The target is a DUF4296 domain-containing protein from Catalimonadaceae.

Target sequence: MRNLVIYFLIICFTGFACNTPDELIQRPANLLSKKQMTSLLIDLHLAEAKMSYTNVRSADSLEMLYRNYEYAIFEEHGVTDSAYFRSYEYYLDHMEQMEEIYTAVVDSFSVMNSQEKAKDLEIANR

Starting binder: MSEELIRAAIDNAFERIDEIFERLEELSKNNPDRPEVVKAIREAFPSTYKSSKDDIDSLFDALRLLFSLFRYILKR

Folding the sequences together gives this model.
């Protein structure tokens, strides 16, 4: 049964908790910091972009390749996949912090692009 | 790393923006003014993205603007 009327009534009884849930209750024990999330998301987006570069035509092969990149990224950062996914869902519920994370991600890509433009200008001036 | 790869990473990040919009709409449904504002921003942003795609610096500025609007909406 998908609709849990008893669950909904319990939420109504605990109306104290429904407006501003205690962050300690919703915070996972292994919550990744905003810096860790930023670094992971940068690498994950780059990995997905690399998938767009490849000529892999099979959906199953593409998914396996991405899962391999994903596991390598988690290992490189010393984090588990469960820590990442739980932290991601936590920040989705705390959108002000998610905004800060993604602003940092975009700023990092902007810096990377500026570095690529500097390399291209140096080559052109030869 | 090429500009083409960086652009693809930004395009991928725009897909995450759709998830953020969906979550923002859900968080806002108990406030009758916020869902309309969020929907209007979400409906306008694809054309902003399309007009910025040919200039990656404009694309970065569009993303920064979008996230500042999220912050503004969440404060209200």
């Amino acid at each position: 049964m998908r609709n849990l009327v008893i669950y909904f009534l319990i939420i109504c009884f605990t109306g104290f908790a429904c407006n501003t849930p205690d962050e300690l209750i919703q915070r996972p024990a292994n919550l990744l910091s905003k810096k860790q999330m930023t670094s992971l998301l940068i690498d994950l987006h780059l990995a997905e972009a690399k998938m767009s570069y490849t000529n892999v035509r099979s959906a199953d092969s593409l998914e396996m390749l991405y899962r391999n990149y994903e596991y390598a990224i988690f290992e490189e950062h010393g984090v588990t996949d469960s820590a990442y996914f739980r932290s991601y869902e936590y920040y989705l519920d705390h959108m002000e912090q998610m905004e800060e994370i993604y602003t940092a991600v975009v700023d990092s890509f902007s810096v990377m692009n500026s570095q690529e433009k500097a390399k291209d200008l140096e080559i052109a001036n030869r | 790393m090429s500009e083409e790869l960086i652009r693809a990473a930004i395009d991928n990040a725009f897909e995450r923006i759709d998830e953020i919009f969906e979550r923002l709409e859900e968080l806002s449904k108990n406030n009758p003014d916020r869902p309309e504002v969020v929907k209007a921003i979400r409906e306008a942003f694809p054309s902003t993205y399309k007009s910025s795609k040919d200039d990656i610096d404009s694309l970065f500025d569009a993303l920064r603007l979008l996230f500042s609007l999220f912050r503004y909406i969440l404060k209200r």

Every structure and every effect on binding here is a computer model's prediction, not a measurement.

## Step 1: Arg64 and Phe67

What happens when the binder's third helix takes R64K and F67N?

Result: The variant is predicted to bind worse, so the starting design remains the incumbent. Binder Arg64 forms a salt bridge with target Asp107, while Phe67 rests against target Glu99 and Tyr102. Lysine keeps the charge, but asparagine gives up a broad nonpolar surface. That is a plausible cost, though the variant cannot be placed reliably and neither change is tested alone.

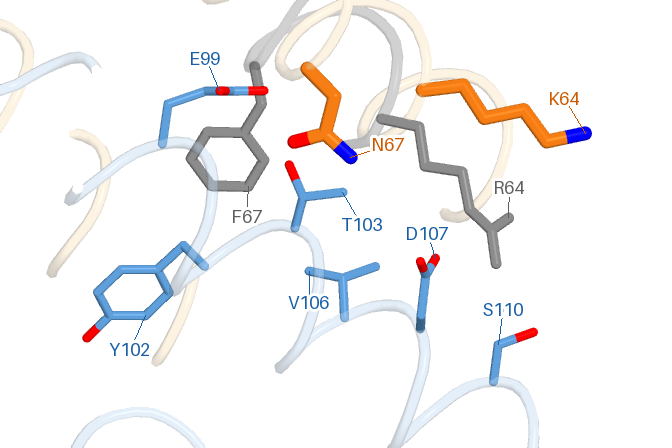
F67N and R64K overlaid on the earlier pose near target Glu99, Tyr102 and Asp107, with old side chains gray, new ones orange and target residues blue. Only one of the repeated predictions is pictured each time, with dashes for its possible hydrogen bonds; the description keeps to bonds found in a majority of the models.

## Step 2: Leu24 and Phe60

What do an added ring, L24F, and an added hydroxyl, F60Y, do?

Result: Predicted binding is about the same, and neither change is kept. Binder position 24 only grazes target Met95 either way. Binder Phe60 lies against target Val106, Phe109, Ser110 and Asn113; in a shifted pose, Tyr60 meets Thr103 and Val106 and hydrogen-bonds to Asp107. The new contacts may simply offset the lost ones.

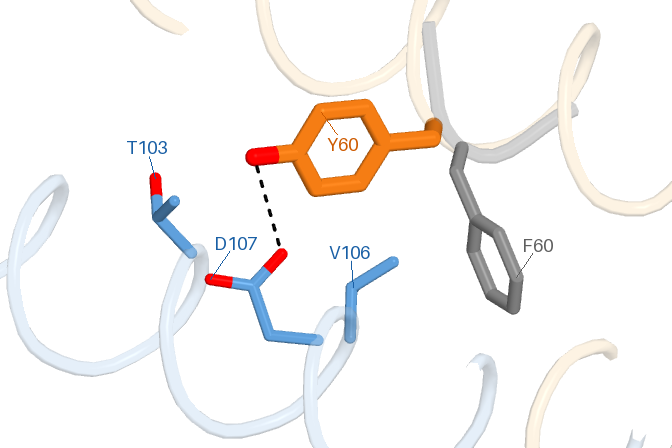
F60Y beside target Thr103, Val106 and Asp107, with the old binder overlaid on the new pose.

## Step 3: Asn12 and Ile20

How does the binder's first helix respond to N12L and I20R?

Result: The modelled interaction gets weaker, and the incumbent stays. Leucine cannot make the side-chain hydrogen bonds that Asn12 offers target His45 and Glu48. Arginine brings a charge to where Ile20 nestles against target Met95 and Tyr102. Either could matter, and the variant has no dependable pose to inspect.

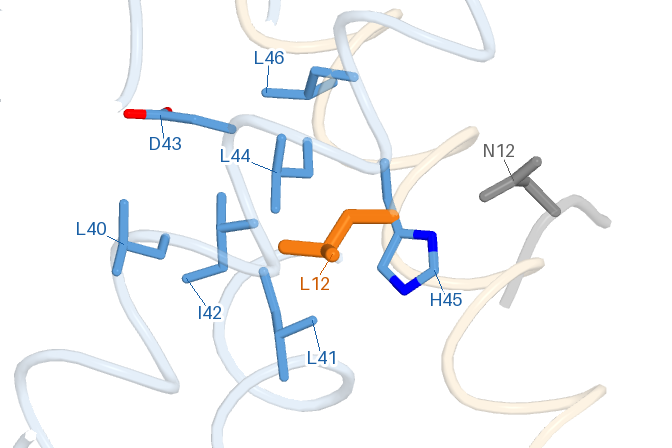
N12L overlaid on the earlier pose, beside the target stretch from Leu40 to Leu46.

## Step 4: Leu27

Does shortening a single side chain, L27V, matter?

Result: The predicted complex is about as stable as before, and Leu27 stays. This binder leucine only brushes target Leu92 and Met95, and valine makes no lasting contact, so there is probably little to lose.

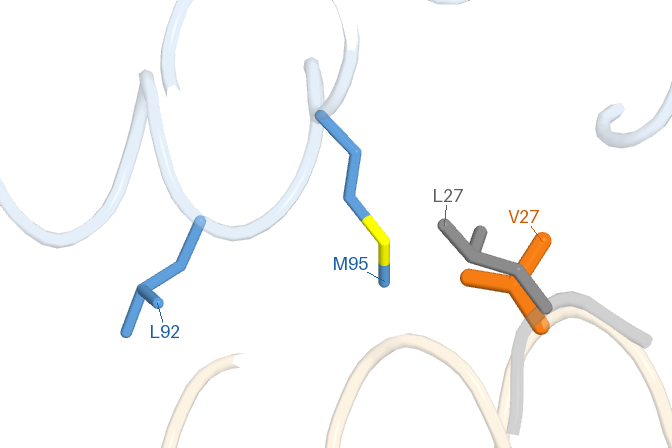
L27V near target Leu92 and Met95.

## Step 5: Ala9 and Leu63

What follows from introducing charges with A9R and L63E?

Result: The pair is predicted to destabilize the complex and is dropped. Binder Ala9 tucks against target His45, Leu46 and Phe109, and Leu63 covers target Val106. No reliable pose emerges, but both sites look poorly suited to charged groups, which are costly to take out of water.

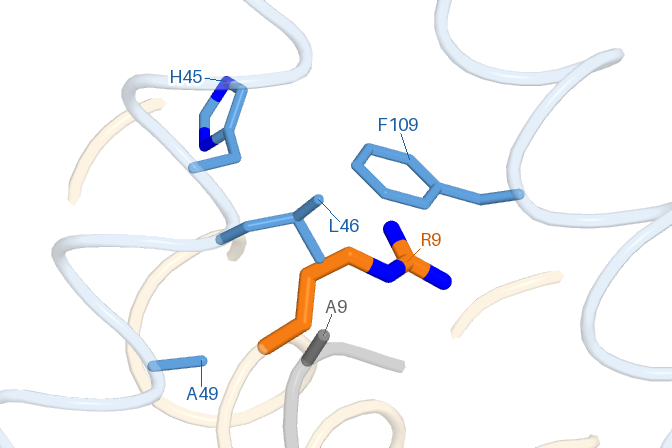
A9R among target His45, Leu46, Ala49 and Phe109.

## Step 6: Ala9 and Phe67

And what about the more conservative A9V and F67Y?

Result: These are also expected to hurt, and the incumbent stands. Branched valine may crowd the space Ala9 occupies beside target Leu46 and Phe109. Alternatively, the tyrosine hydroxyl may sit badly near target Glu99 and Tyr102. With the variant's placement uncertain, both remain inferences.

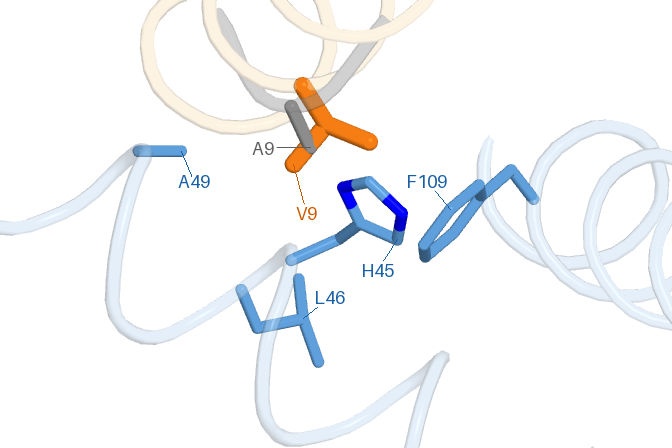
A9V with target His45, Leu46, Ala49 and Phe109.

## Step 7: Met1 and Phe60

How does the binder fare with M1Q and F60M?

Result: The modelled interaction is essentially unchanged, so neither is adopted. Binder position 1 skims target Glu116 before and after. Met60 keeps target Val106 and Ser110 but exchanges Phe109 and Asn113 for Asp107, and elsewhere binder Asn12 loses its hydrogen bonds. Together with Step 2, this suggests that position 60 accepts several large, uncharged side chains.

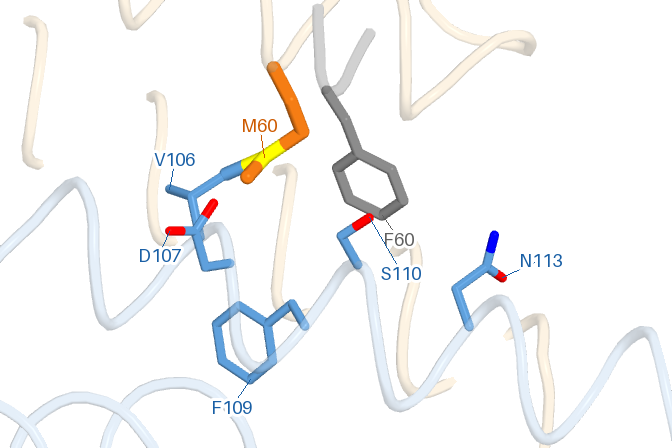
F60M facing target Val106, Asp107, Phe109, Ser110 and Asn113.

## Step 8: Leu5 and Ala9

What if one side chain shrinks, L5V, while another grows, A9R?

Result: Binding is predicted to be worse, and both are discarded. Binder Leu5 reaches target Leu46, Ala49 and Lys50, which the shorter valine may struggle to do. The variant has no trustworthy pose, as in Step 5, and the shared Arg9 is a suspect without being proven responsible.

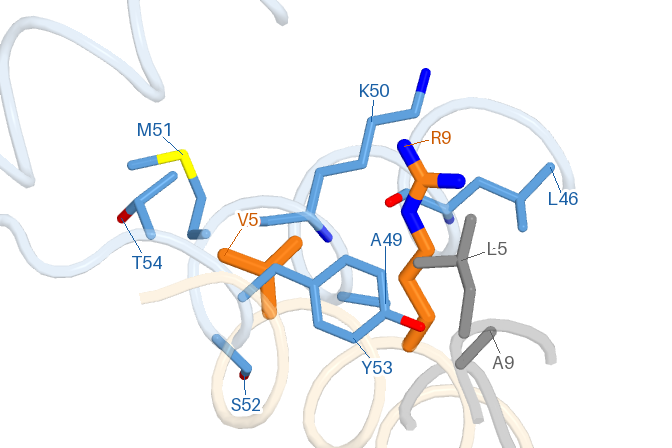
A9R and L5V overlaid on the earlier pose near target Leu46, Ala49, Lys50 and Tyr53.

## Step 9: Ser2 and Ala8

What comes of enlarging two small residues through S2H and A8M?

Result: The modelled interaction weakens, leaving the incumbent in place. Binder Ser2, in a loop, hardly reaches target Glu116, whereas Ala8 sits directly against target Ala49. Facing alanines let helices approach closely, so methionine might wedge them apart, although there is no firm pose to confirm it.

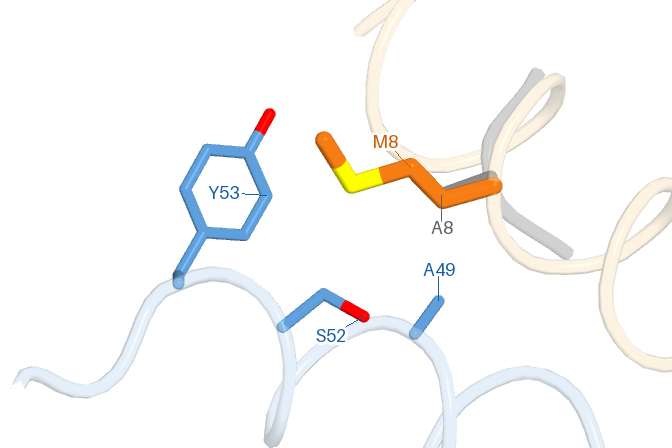
A8M opposite target Ala49, Ser52 and Tyr53.

## Step 10: Glu3

What does trading a charge for a nonpolar side chain, E3L, do?

Result: The variant is predicted to bind better and becomes the incumbent. Binder Glu3 makes only glancing contact with target Asn113, but Leu3 settles against Asn113, Glu116 and Lys117. Leucine probably covers the hydrocarbon stems of these polar side chains, and removing a negative charge near Glu116 may also help. Elsewhere, binder Ile6 gains target Glu116, Ile17 gains target Tyr102, and Glu4 forms a backbone hydrogen bond with target Tyr53. Since E3L comes alone, it earns the credit.

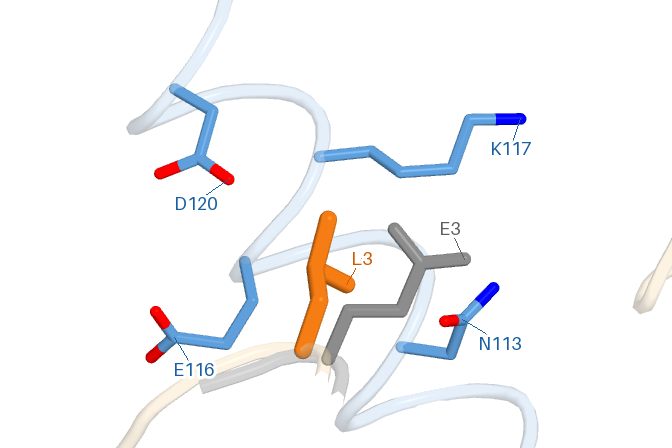
E3L beside target Asn113, Glu116, Lys117 and Asp120.

## Step 11: Ile10 and Arg64

With Leu3 in place, what is the effect of I10E and R64K?

Result: The pair is predicted to destabilize the complex greatly and is rejected. Binder Ile10 leans on target Phe109, an unpromising neighbour for a carboxylate. Arg64 now bonds to both target Asp107 and Ser110, an arrangement lysine may not reproduce. The variant lacks a settled pose, so the blame cannot be divided.

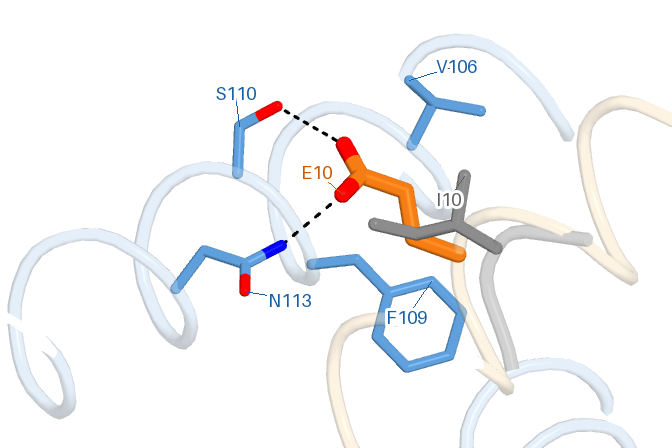
I10E near target Val106, Phe109, Ser110 and Asn113.

## Step 12: Met1 and Phe70

Where do M1Q and F70P take the design?

Result: The modelled interaction gets far weaker, and the incumbent holds. In it, Met1 contacts target Leu46 and Glu116, and Phe70 contacts target Glu99. The variant cannot be positioned with confidence. Proline is the likelier cause, because it interrupts a helix's backbone hydrogen bonding, and M1Q was tolerated in Step 7.

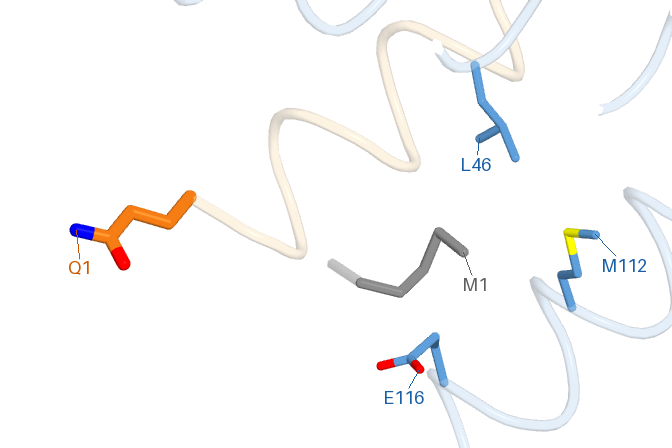
M1Q overlaid on the earlier pose near target Leu46, Met112 and Glu116.

## Step 13: Ala9 and Arg64

What should we expect from A9N with R64H?

Result: This variant is predicted to bind far worse and is set aside. Asparagine puts a larger, polar group where Ala9 meets target Leu46 and Phe109. Histidine, shorter than arginine and mostly neutral, probably cannot keep the salt bridge to target Asp107. Both explanations rest on the old contacts, as no reliable new pose appears.

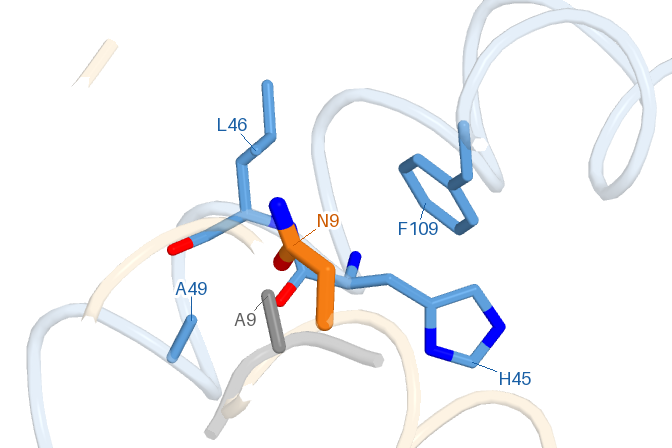
A9N among target His45, Leu46, Ala49 and Phe109.

## Step 14: Leu5 and Asn12

How do the nonpolar replacements L5F and N12V play out?

Result: They are expected to hurt and are not kept. Binder Leu5 already fits against target Leu46, Ala49, Lys50 and Tyr53, where a rigid ring may be awkward. Valine forfeits Asn12's hydrogen bonds to target His45 and Glu48. The variant's pose is uncertain, and so is which change matters more.

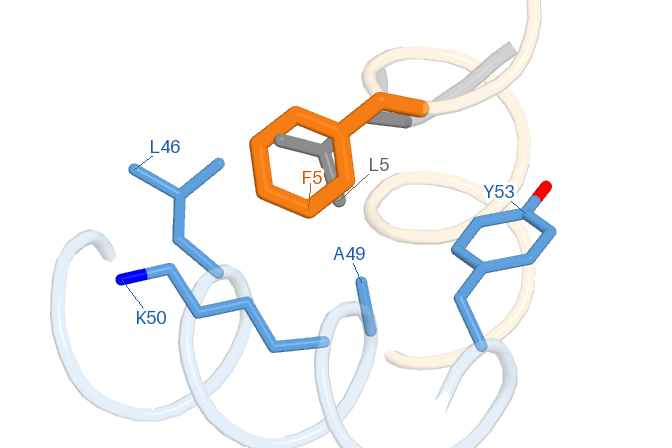
L5F with target Leu46, Ala49, Lys50 and Tyr53.

## Step 15: Ala13 and Arg16

What happens when A13I and R16T move bulk along the first helix?

Result: The modelled interaction gets far stronger, and both join Leu3 in the incumbent. Binder Ala13 touches only target His45, while Ile13 also reaches Tyr102 and Phe109. Thr16 keeps target His45 but gives up Arg16's contacts with target Tyr88 and Tyr102 and its salt bridge to Glu48. Isoleucine plausibly fills a gap between aromatic rings, perhaps with threonine making room, but the gain belongs to the pair.

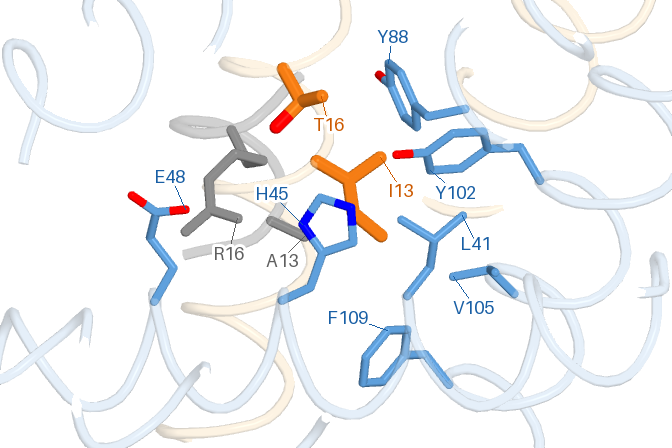
A13I and R16T near target His45, Glu48, Tyr88, Tyr102 and Phe109.

## Step 16: Glu4 and Phe70

What do E4P and F70M do to this incumbent?

Result: They are predicted to stabilize the complex, and both carry forward. Binder Pro4 retains the backbone hydrogen bond with target Tyr53, and proline is generally comfortable at the start of a helix. Position 70 moves from target Met95 to Glu99. Elsewhere, binder Leu27 gains target Asp93 and Met95 and Leu74 gains target Glu96, while Asn12 loses its hydrogen bond to target His45 and some packing on target Val106 disappears. These mixed shifts do not clearly explain the gain.

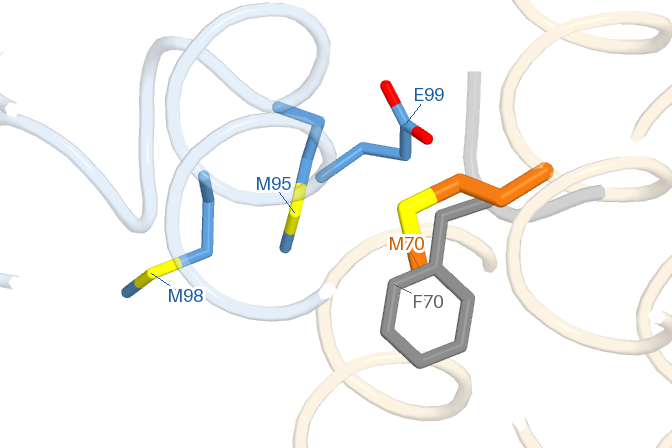
F70M beside target Met95, Met98 and Glu99.

## Step 17: Met1 and Phe67

How does M1Q fare when paired with F67L?

Result: The design is predicted to bind better and takes over as incumbent. Binder Gln1 keeps target Leu46 and swaps Glu116 for Met112. Leu67 holds target Tyr102 and Thr103 while releasing Glu99 and Val106, and binder Ile20 gains target Met98. A smaller, still nonpolar residue at 67 may let the helices seat more comfortably, though Gln1 could contribute too.

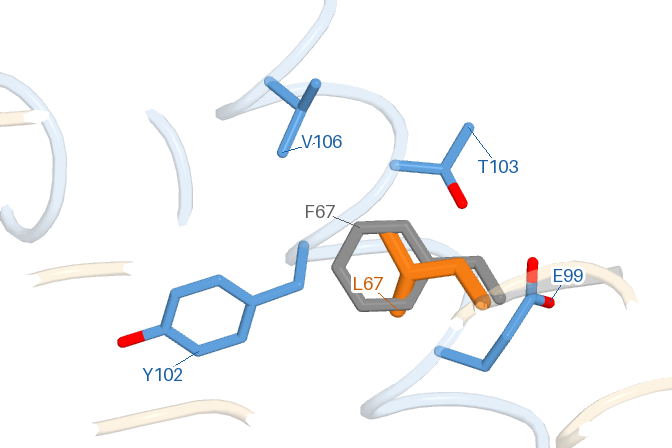
F67L facing target Glu99, Tyr102, Thr103 and Val106.

## Step 18: Asn12 and Leu67

What is the effect of N12D together with L67V?

Result: The pair is expected to hurt, so the incumbent stays. Binder Asn12 rests against target Glu48; Asp12 does too and adds a hydrogen bond to target His45, but it brings negative charges close together. Val67 keeps target Tyr102 and Thr103 and adds Glu99, while binder Thr16 loses target Tyr102 and Ile20 loses target Met98. Repulsion is a reasonable explanation, though altered packing may share the blame.

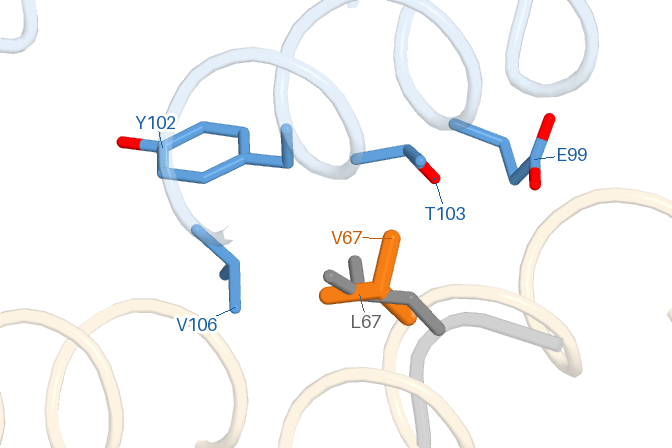
L67V near target Glu99, Tyr102, Thr103 and Val106.

## What the target asks for

The best design comes from Step 17. It carries M1Q, E3L, E4P, A13I, R16T, F67L and F70M, and is predicted to bind far better than the start.

Final binder: QSLPLIRAAIDNIFETIDEIFERLEELSKNNPDRPEVVKAIREAFPSTYKSSKDDIDSLFDALRLLLSLMRYILKR

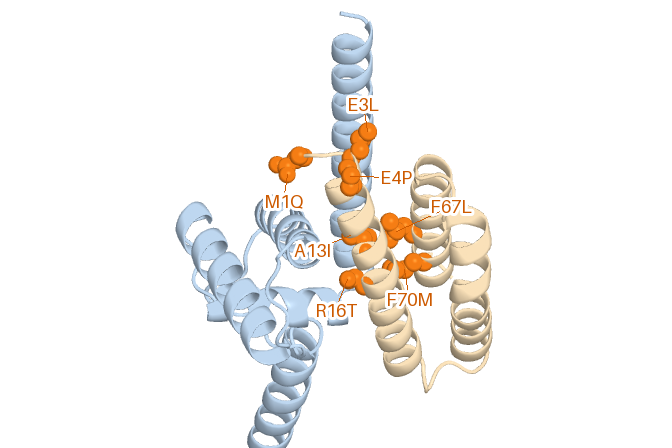
The whole final complex, with the target pale blue, the binder pale orange and the side chains that differ from the start as orange spheres.

The predictions favor a largely nonpolar face on the binder's first and third helices. At its centre, isoleucines at 10, 13, 17 and 20 together cover target His45, Met95, Met98, Tyr102 and Phe109. Binder Leu3 lies along target Asn113, Glu116 and Lys117, Leu5 against target Leu46 and Tyr53, Leu63 against target Val106, and Leu67 against target Tyr102 and Thr103. Around this face, binder Arg23, Asp57, Arg64 and Arg71 pair with opposite charges on target Glu89 and Asp93, Lys117, Asp107 and Glu99, respectively. Position 60 appears tolerant of large, uncharged residues.

Because most changes come in pairs, the cautions are tentative. The predictions favor keeping alanine at binder positions 8 and 9, neutral asparagine at 12 and arginine at 64. They argue against charges at the nonpolar positions 9, 10, 20 and 63, an acid beside target Glu48, and proline within the third helix.